A site that mixes exposed hydrophobic side chains, charged groups and free backbone poses a chemical problem: a binder must cover the greasy patches while finding partners for the polar atoms it shields from water. The target here is peptide deformylase from unclassified Flavobacteriales, and the binder is a 64-residue miniprotein with three helices.

Target sequence: MKLPIYIYGHPVLRKKCKIIDSSYPDLDNLITNMFDTMSGARGVGLAAPQVGLAIKLFLIDIHFIDEENNDEVFKFKRICINPEIIEKKETLQVRESEGCLSIPSLTGDVNRSNYIKVTYLDQNFKKCTEVLRGFSARVFQHEYDHLKGVLFIDYLSNEKRKMMKKKLKNIEKGKFEQLYPIVLKK

Starting binder: KELTEEQYEEVFDAVLSFFHRSYQKDQRKKVSIEEIFDFLQDKFPDFDEDDLQKALDEIIEELR

Backbone model:
């Protein structure tokens, strides 16, 4: 089932998210619904605050196919419960464009590490440790920030944020093309 | 004969960047392997063509 996506300006996007454990009610259904939500919005990542829940959960779903034969060519699908970034190579910063399903029609260039080491719990609450690089590392860092109430626009210069102020205000008021279900601040 | 470890890592990062930029352009999740190879040839004109193709095949197998 597709859940509504909470839009920039809603307080939930600024909350510090809580750790969860295996007693969290209906978690499997939430994860299924979050994957449906992300797929319907054509996203590659989605954090629980973006569906209104201030908990330490995000999903990543990077899935590319070969357009000639529909074979998979890049697949990176993760369920990340209580994630942590335990190593970040600051000397491998890469500046690339980012967007966010909660900030529709707006993009900006963000410096992020091209190489991170992370831990998280999978859907069965089993600990995973892995090194991520490139696009996967960027998506993980982007979703991880959501759990701390940080949005990618927070990294933009004050000058760029000032230039985007009117567009951000319009987004906050729902003045954008609505391609998926949304929730605005009251 | 083959790419050095450093050259292979550069190619790997370029492939990942190709997927990222493809997605950013219009949320596209379909690619052509031939287009990836052409992009790599343009980015690394001094790398041996056969070594580059071998590296791409290995990278795609790892990412699959």
């Amino acid at each position: 089932m597709k859940l509504p996506i909470y839009i920039y300006g809603h307080p939930v996007l600024r909350k510090k998210c809580k750790i969860i454990d295996s007693s969290y009610p209906d978690l499997d259904n939430l994860i299924t619904n979050m994957f449906d939500t992300m797929s319907g919005a054509r996203g590659v990542g989605l954090a629980a605050p973006q569906v209104g829940l201030a908990i330490k959960l995000f999903l990543i779903d990077i899935h590319f196919i070969d357009e000639e034969n529909n074979d998979e060519v890049f697949k990176f699908k993760r369920i990340c419960i209580n994630p942590e970034i335990i190593e970040k190579k600051e000397t491998l910063q890469v500046r690339e464009s980012e967007g966010c399903l909660s900030i529709p029609s707006l993009t900006g260039d963000v410096n992020r590490s091209n190489y991170i080491k992370v831990t998280y719990l999978d859907q069965n609450f089993k600990k995973c440790t892995e090194v991520l690089r490139g696009f996967s590392a960027r998506v993980f860092q982007h979703e991880y920030d959501h759990l701390k109430g940080v949005l990618f626009i927070d990294y933009l210069s004050n000058e760029k944020r000032k230039m985007m102020k009117k567009k951000l205000k319009n987004i906050e008021k729902g003045k954008f093309e609505q391609l998926y279900p949304i929730v605005l601040k009251k | 004969k083959e790419l050095t470890e450093e050259q292979y890592e550069e190619v790997f990062d370029a492939v990942l960047s190709f997927f990222h930029r493809s997605y950013q352009k219009d949320q596209r999740k379909k690619v052509s392997i031939e287009e990836i190879f052409d992009f790599l040839q343009d980015k690394f004109p001094d790398f041996d063509e056969d070594d580059l193709q071998k590296a791409l095949d290995e990278i795609i197998e790892e990412l699959r």

All structures and outcomes are computed rather than measured, with each mutation's effect inferred from how a model rates the predicted interface. Each mutant is built on and compared with the incumbent, the best design so far. Residues belong to the binder unless marked as the target's.

## D13W

Can tryptophan replace an aspartate in helix 1? D13W is predicted to be severely damaging. D13 forms a salt bridge with target R133, whereas the indole rests against target L92 and R133. The added surface apparently cannot repay the lost charge pairing.

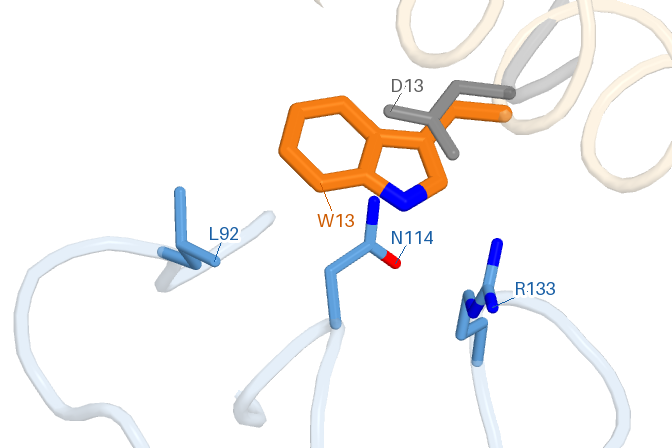
D13W beside target L92, N114 and R133, with the old side chain gray, the new one orange and target residues blue. Here and below, any dashes link polar atoms that lie close in one sampled model; only those that persist from model to model count as bonds in the text.

## Y23W + S32A

What if a helix 1 ring grows while a loop serine shrinks? The prediction for Y23W + S32A is heavy damage. W23 still meets target V44 and F135, but the hydrogen bond to the target R42 backbone disappears, as do Q27's bonds nearby. A32 stays against target E67. The missing tyrosine hydroxyl is a plausible cause, though neither mutation is isolated.

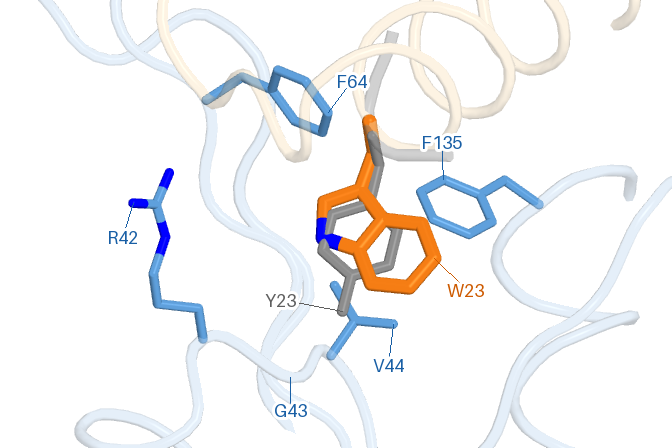
Y23W among target R42, V44 and F135.

## K30I

Does the loop after helix 1 need lysine at position 30? K30I is predicted to be tolerated, without gain, so the starting design stays. Isoleucine keeps the contact with target E67 and gives up target I65, suggesting that this lysine contributes little.

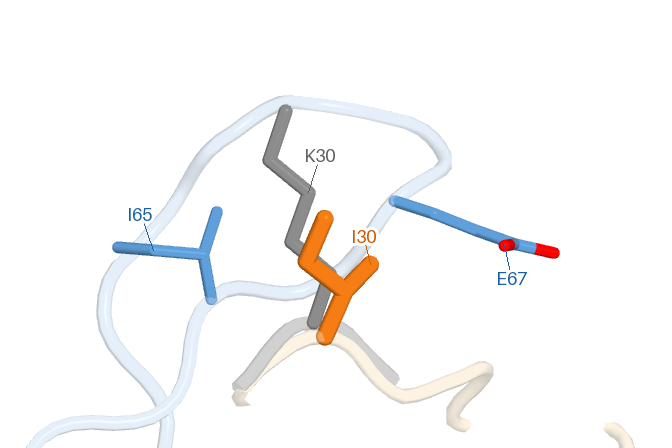
K30I next to target I65 and E67.

## H20Y + S22Q

How do two larger side chains fare in helix 1? H20Y + S22Q is predicted to be advantageous and becomes the incumbent. Like histidine, Y20 lies against target E96, F135 and R138 and hydrogen-bonds to the target S97 backbone. Position 22 still only grazes target F64. Elsewhere, F19 reaches target F135 and K29 reaches target F64, while Q27 loses hydrogen bonds. Better packing may explain the gain, but neither mutation can take sole credit.

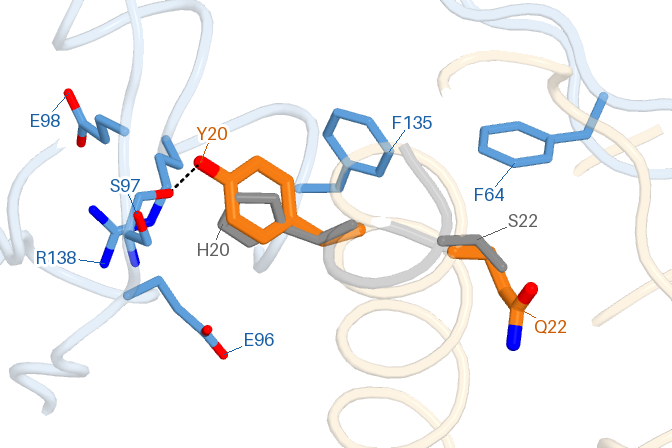
H20Y + S22Q with target F64, E96, S97, F135 and R138.

## Q24M

What happens when an amide at the end of helix 1 turns nonpolar? Q24M is advantageous in the model and is carried forward. It trades a hydrogen bond to the target S97 backbone for packing against target S97 and E98, while D26 and Q27 regain bonds around target R42. Flexible methionine may fit here at a lower cost in shedding water.

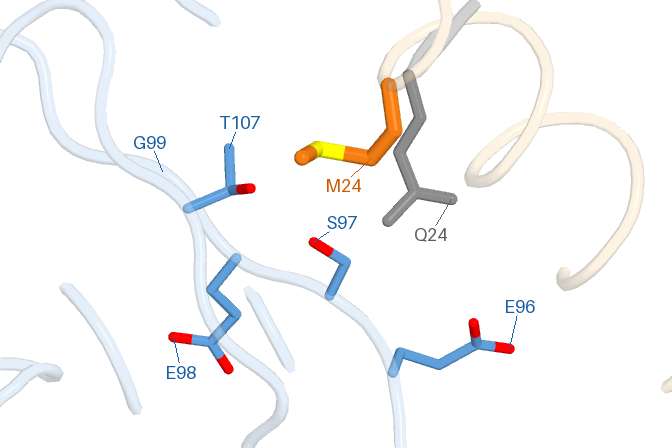
Q24M near target S97, E98 and T107.

## S32T

Is there room for an extra methyl just before helix 2? S32T is predicted to be strongly damaging to this incumbent. Its contact shifts from target E67 to E68, and E9, M24 and D26 lose interactions with target R133, S97 and R42, respectively. The binder may have shifted, but these changes do not clearly explain so large a penalty.

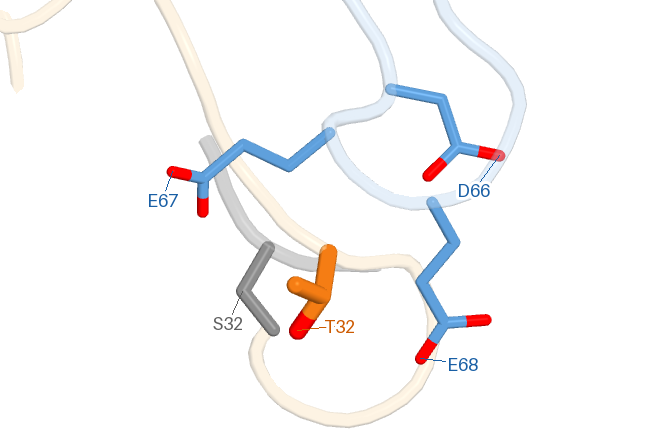
S32T alongside target D66, E67 and E68.

## L16P

Can the middle of helix 1 take a proline? Severe damage is predicted for L16P. Leucine nestles against target F74, R133 and G134, while proline only brushes target G134 and F135. Proline lacks the backbone NH needed for helical hydrogen bonding, so it probably distorts the main binding helix.

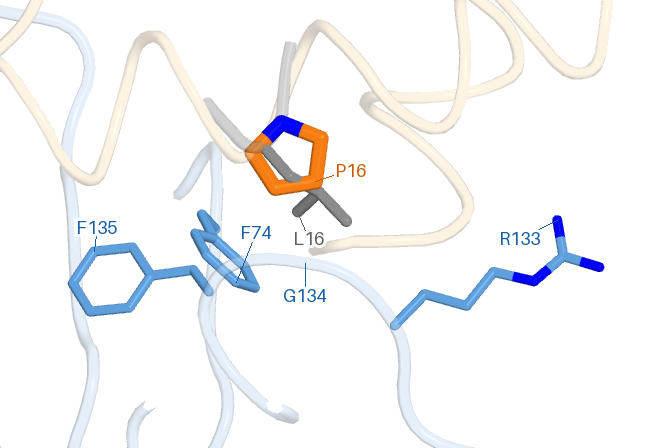
L16P facing target F74, R133, G134 and F135.

## E9D

Does the length of an acid early in helix 1 matter? E9D is predicted to be tolerated, leaving the incumbent in place. Aspartate retains both the salt bridge and the backbone hydrogen bond to target R133, so the shorter reach seems sufficient.

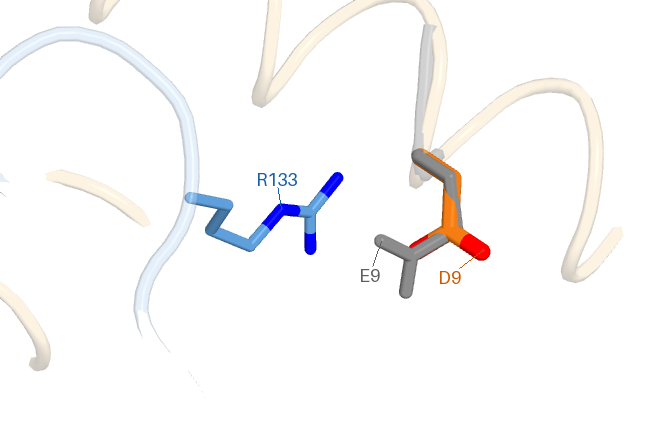
E9D beside target R133.

## I60N

How does a polar residue fare at position 60 in helix 3? I60N is predicted to be damaging. Isoleucine sits against target V73, which asparagine scarcely reaches. Losing this hydrophobic support likely outweighs a new hydrogen bond between S32 and target E68.

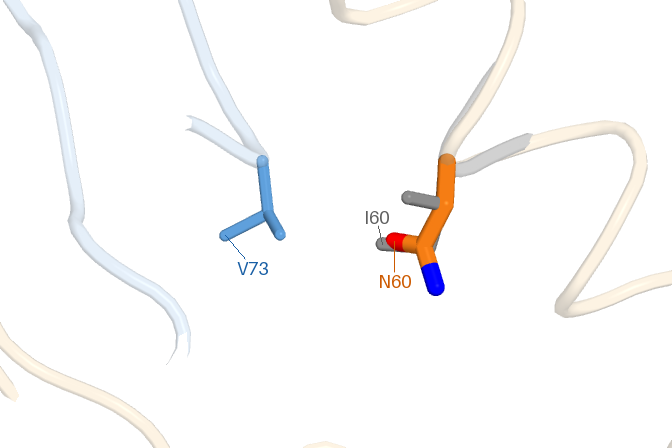
I60N opposite target V73.

## Y20H + I33L

What if histidine returns to position 20 as leucine enters helix 2? Y20H + I33L comes out as tolerated in the prediction and is not adopted. H20 keeps tyrosine's partners, and L33 adds target D66 to its contact with target V73, while F19 loses target F135. Either tyrosine matters little or leucine compensates for its removal.

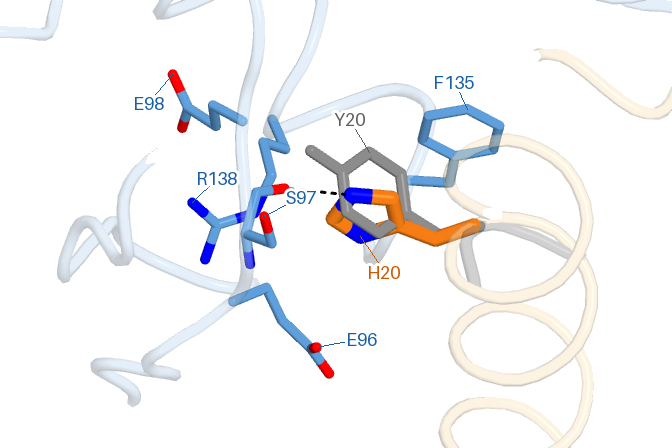
Y20H amid target E96, S97, F135 and R138.

## F19S

Can serine stand in for a phenylalanine in helix 1? F19S is predicted to be highly damaging. F19 fits among target F64, V73, F74 and F135, so its ring is probably a hydrophobic anchor. The mutant cannot be placed reliably on the target, leaving its contacts unknown.

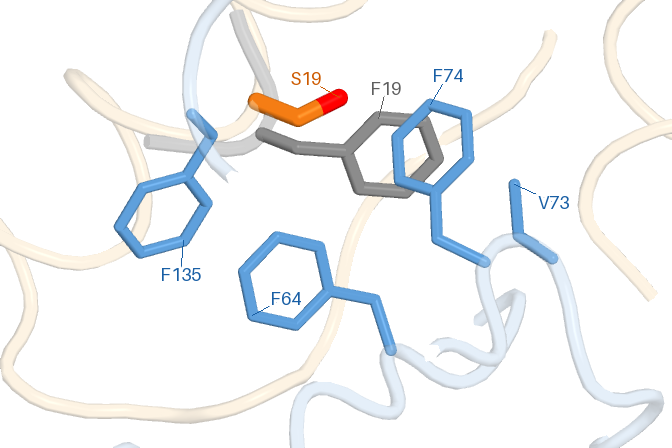
F19S with target F64, V73, F74 and F135.

## L16N

What does a small amide do in the middle of helix 1? L16N is predicted to be advantageous and joins the incumbent. Asparagine gives up leucine's contacts with target F74 and R133, stays against target G134 and hydrogen-bonds to the target F135 backbone. D13 also gains a bond to target N114, while E9 loses its salt bridge. Satisfying the target's backbone appears to be worth more here than hydrophobic bulk.

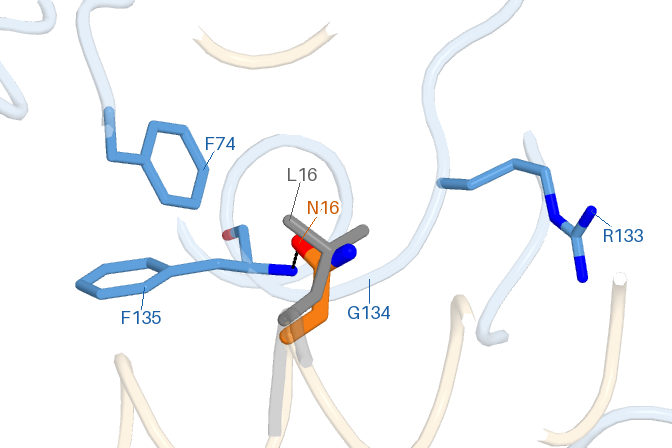
L16N facing target F74, R133, G134 and F135.

## S17A

Is the neighboring hydroxyl in helix 1 needed? The model finds S17A tolerated, and the incumbent stands. Serine's hydrogen bond to target E96 gives way to a glancing contact. That bond may add little because R21 also pairs with this glutamate.

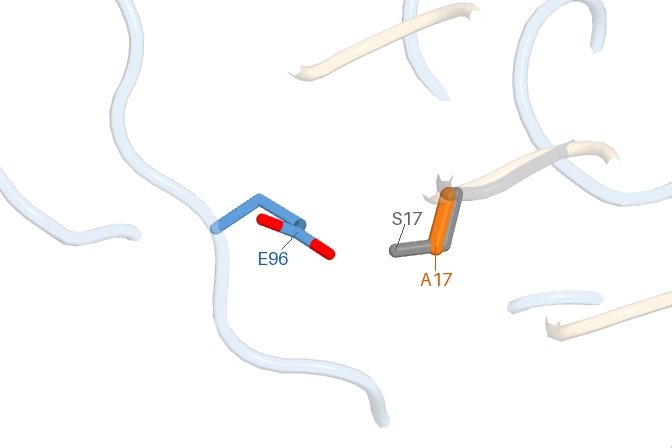
S17A near target E96.

## Q27R + K30R

How does the loop respond to two more arginines? Q27R + K30R is predicted to be tolerated and is not kept. R27 remains against target R42 without glutamine's bonds to the target A41 and R42 backbone, while R30 preserves contact with target I65 and E67. Those bonds seem dispensable.

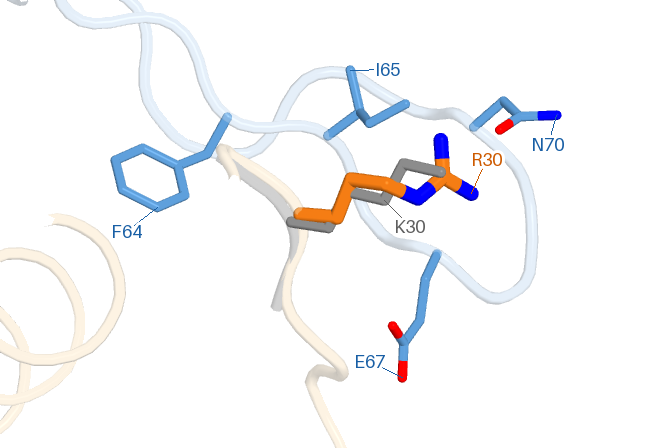
K30R beside target I65 and E67.

## K29G

What follows from removing a loop side chain altogether? K29G is tolerated, with no predicted gain over the incumbent. The hydrogen bond to target G43 goes, along with bonds from D26 and Q27. Backbone pairing with target I65 survives, which may be enough to hold the loop.

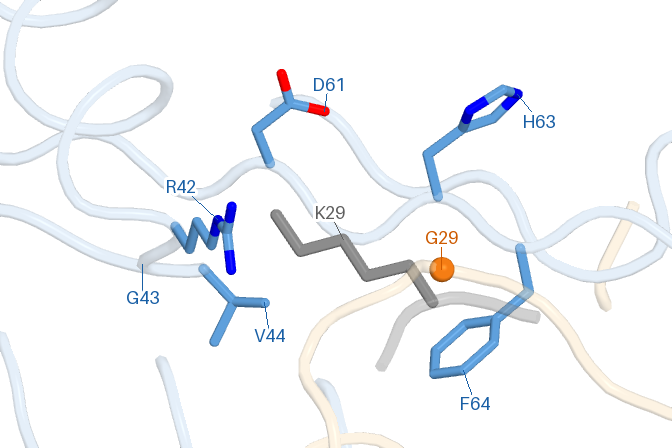
K29G near target G43, H63 and F64.

## E35K

Does reversing a charge in helix 2 matter? E35K is predicted to be tolerated, and the incumbent is unchanged. Glutamate lies near the like-charged target E67, but lysine makes only marginal contact there and forms no salt bridge. Water may already screen the repulsion.

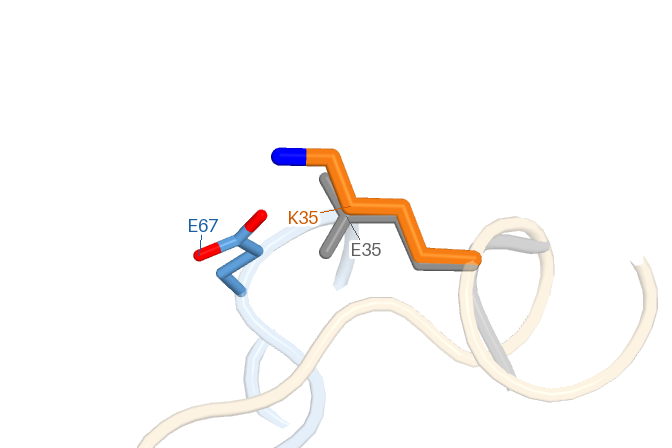
E35K opposite target E67.

## S32T with N16 present

How does threonine at loop position 32 fare now that the incumbent carries N16? This time S32T is predicted to be tolerated, though it is not adopted. Contact again moves from target E67 to E68, and I33 loses target V73, but E9 gains the salt bridge to target R133 that it lost in the earlier threonine mutant. The cost of this mutation apparently depends on the rest of the interface.

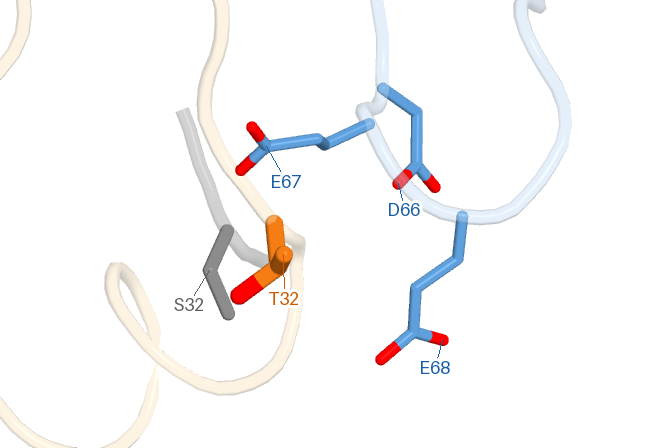
S32T alongside target D66, E67 and E68.

## What the target asks of a binder

The best design carries L16N + H20Y + S22Q + Q24M. Its interface is confidently modelled and predicted to be far better than the starting one.

Final binder: KELTEEQYEEVFDAVNSFFYRQYMKDQRKKVSIEEIFDFLQDKFPDFDEDDLQKALDEIIEELR

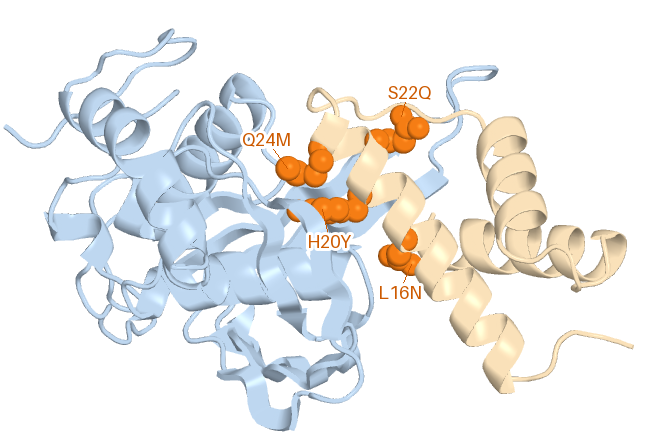
The final complex, with the target pale blue, the binder pale orange and side chains that differ from the start as orange spheres.

The predictions favor an interface carried by helix 1, with an acid at position 13 for target R133 and phenylalanine at 19 for the hydrophobic patch around target F64 and F74. They prefer asparagine at 16, bonding to the target F135 backbone, and methionine at 24, lying over target S97 and E98. Tyrosine or histidine at 20 and tyrosine at 23 combine ring packing with bonds to the target's backbone, although the evidence for both positions comes from paired mutations. In helix 3, hydrophobic I60 is favored against target V73.

Positions 9, 17, 27, 29, 30 and 35 appear more forgiving. The predictions argue against proline within helix 1, tryptophan at 13 and possibly 23, and small polar residues at 19 or 60. Threonine at 32 is a risk that depends on the surrounding sequence.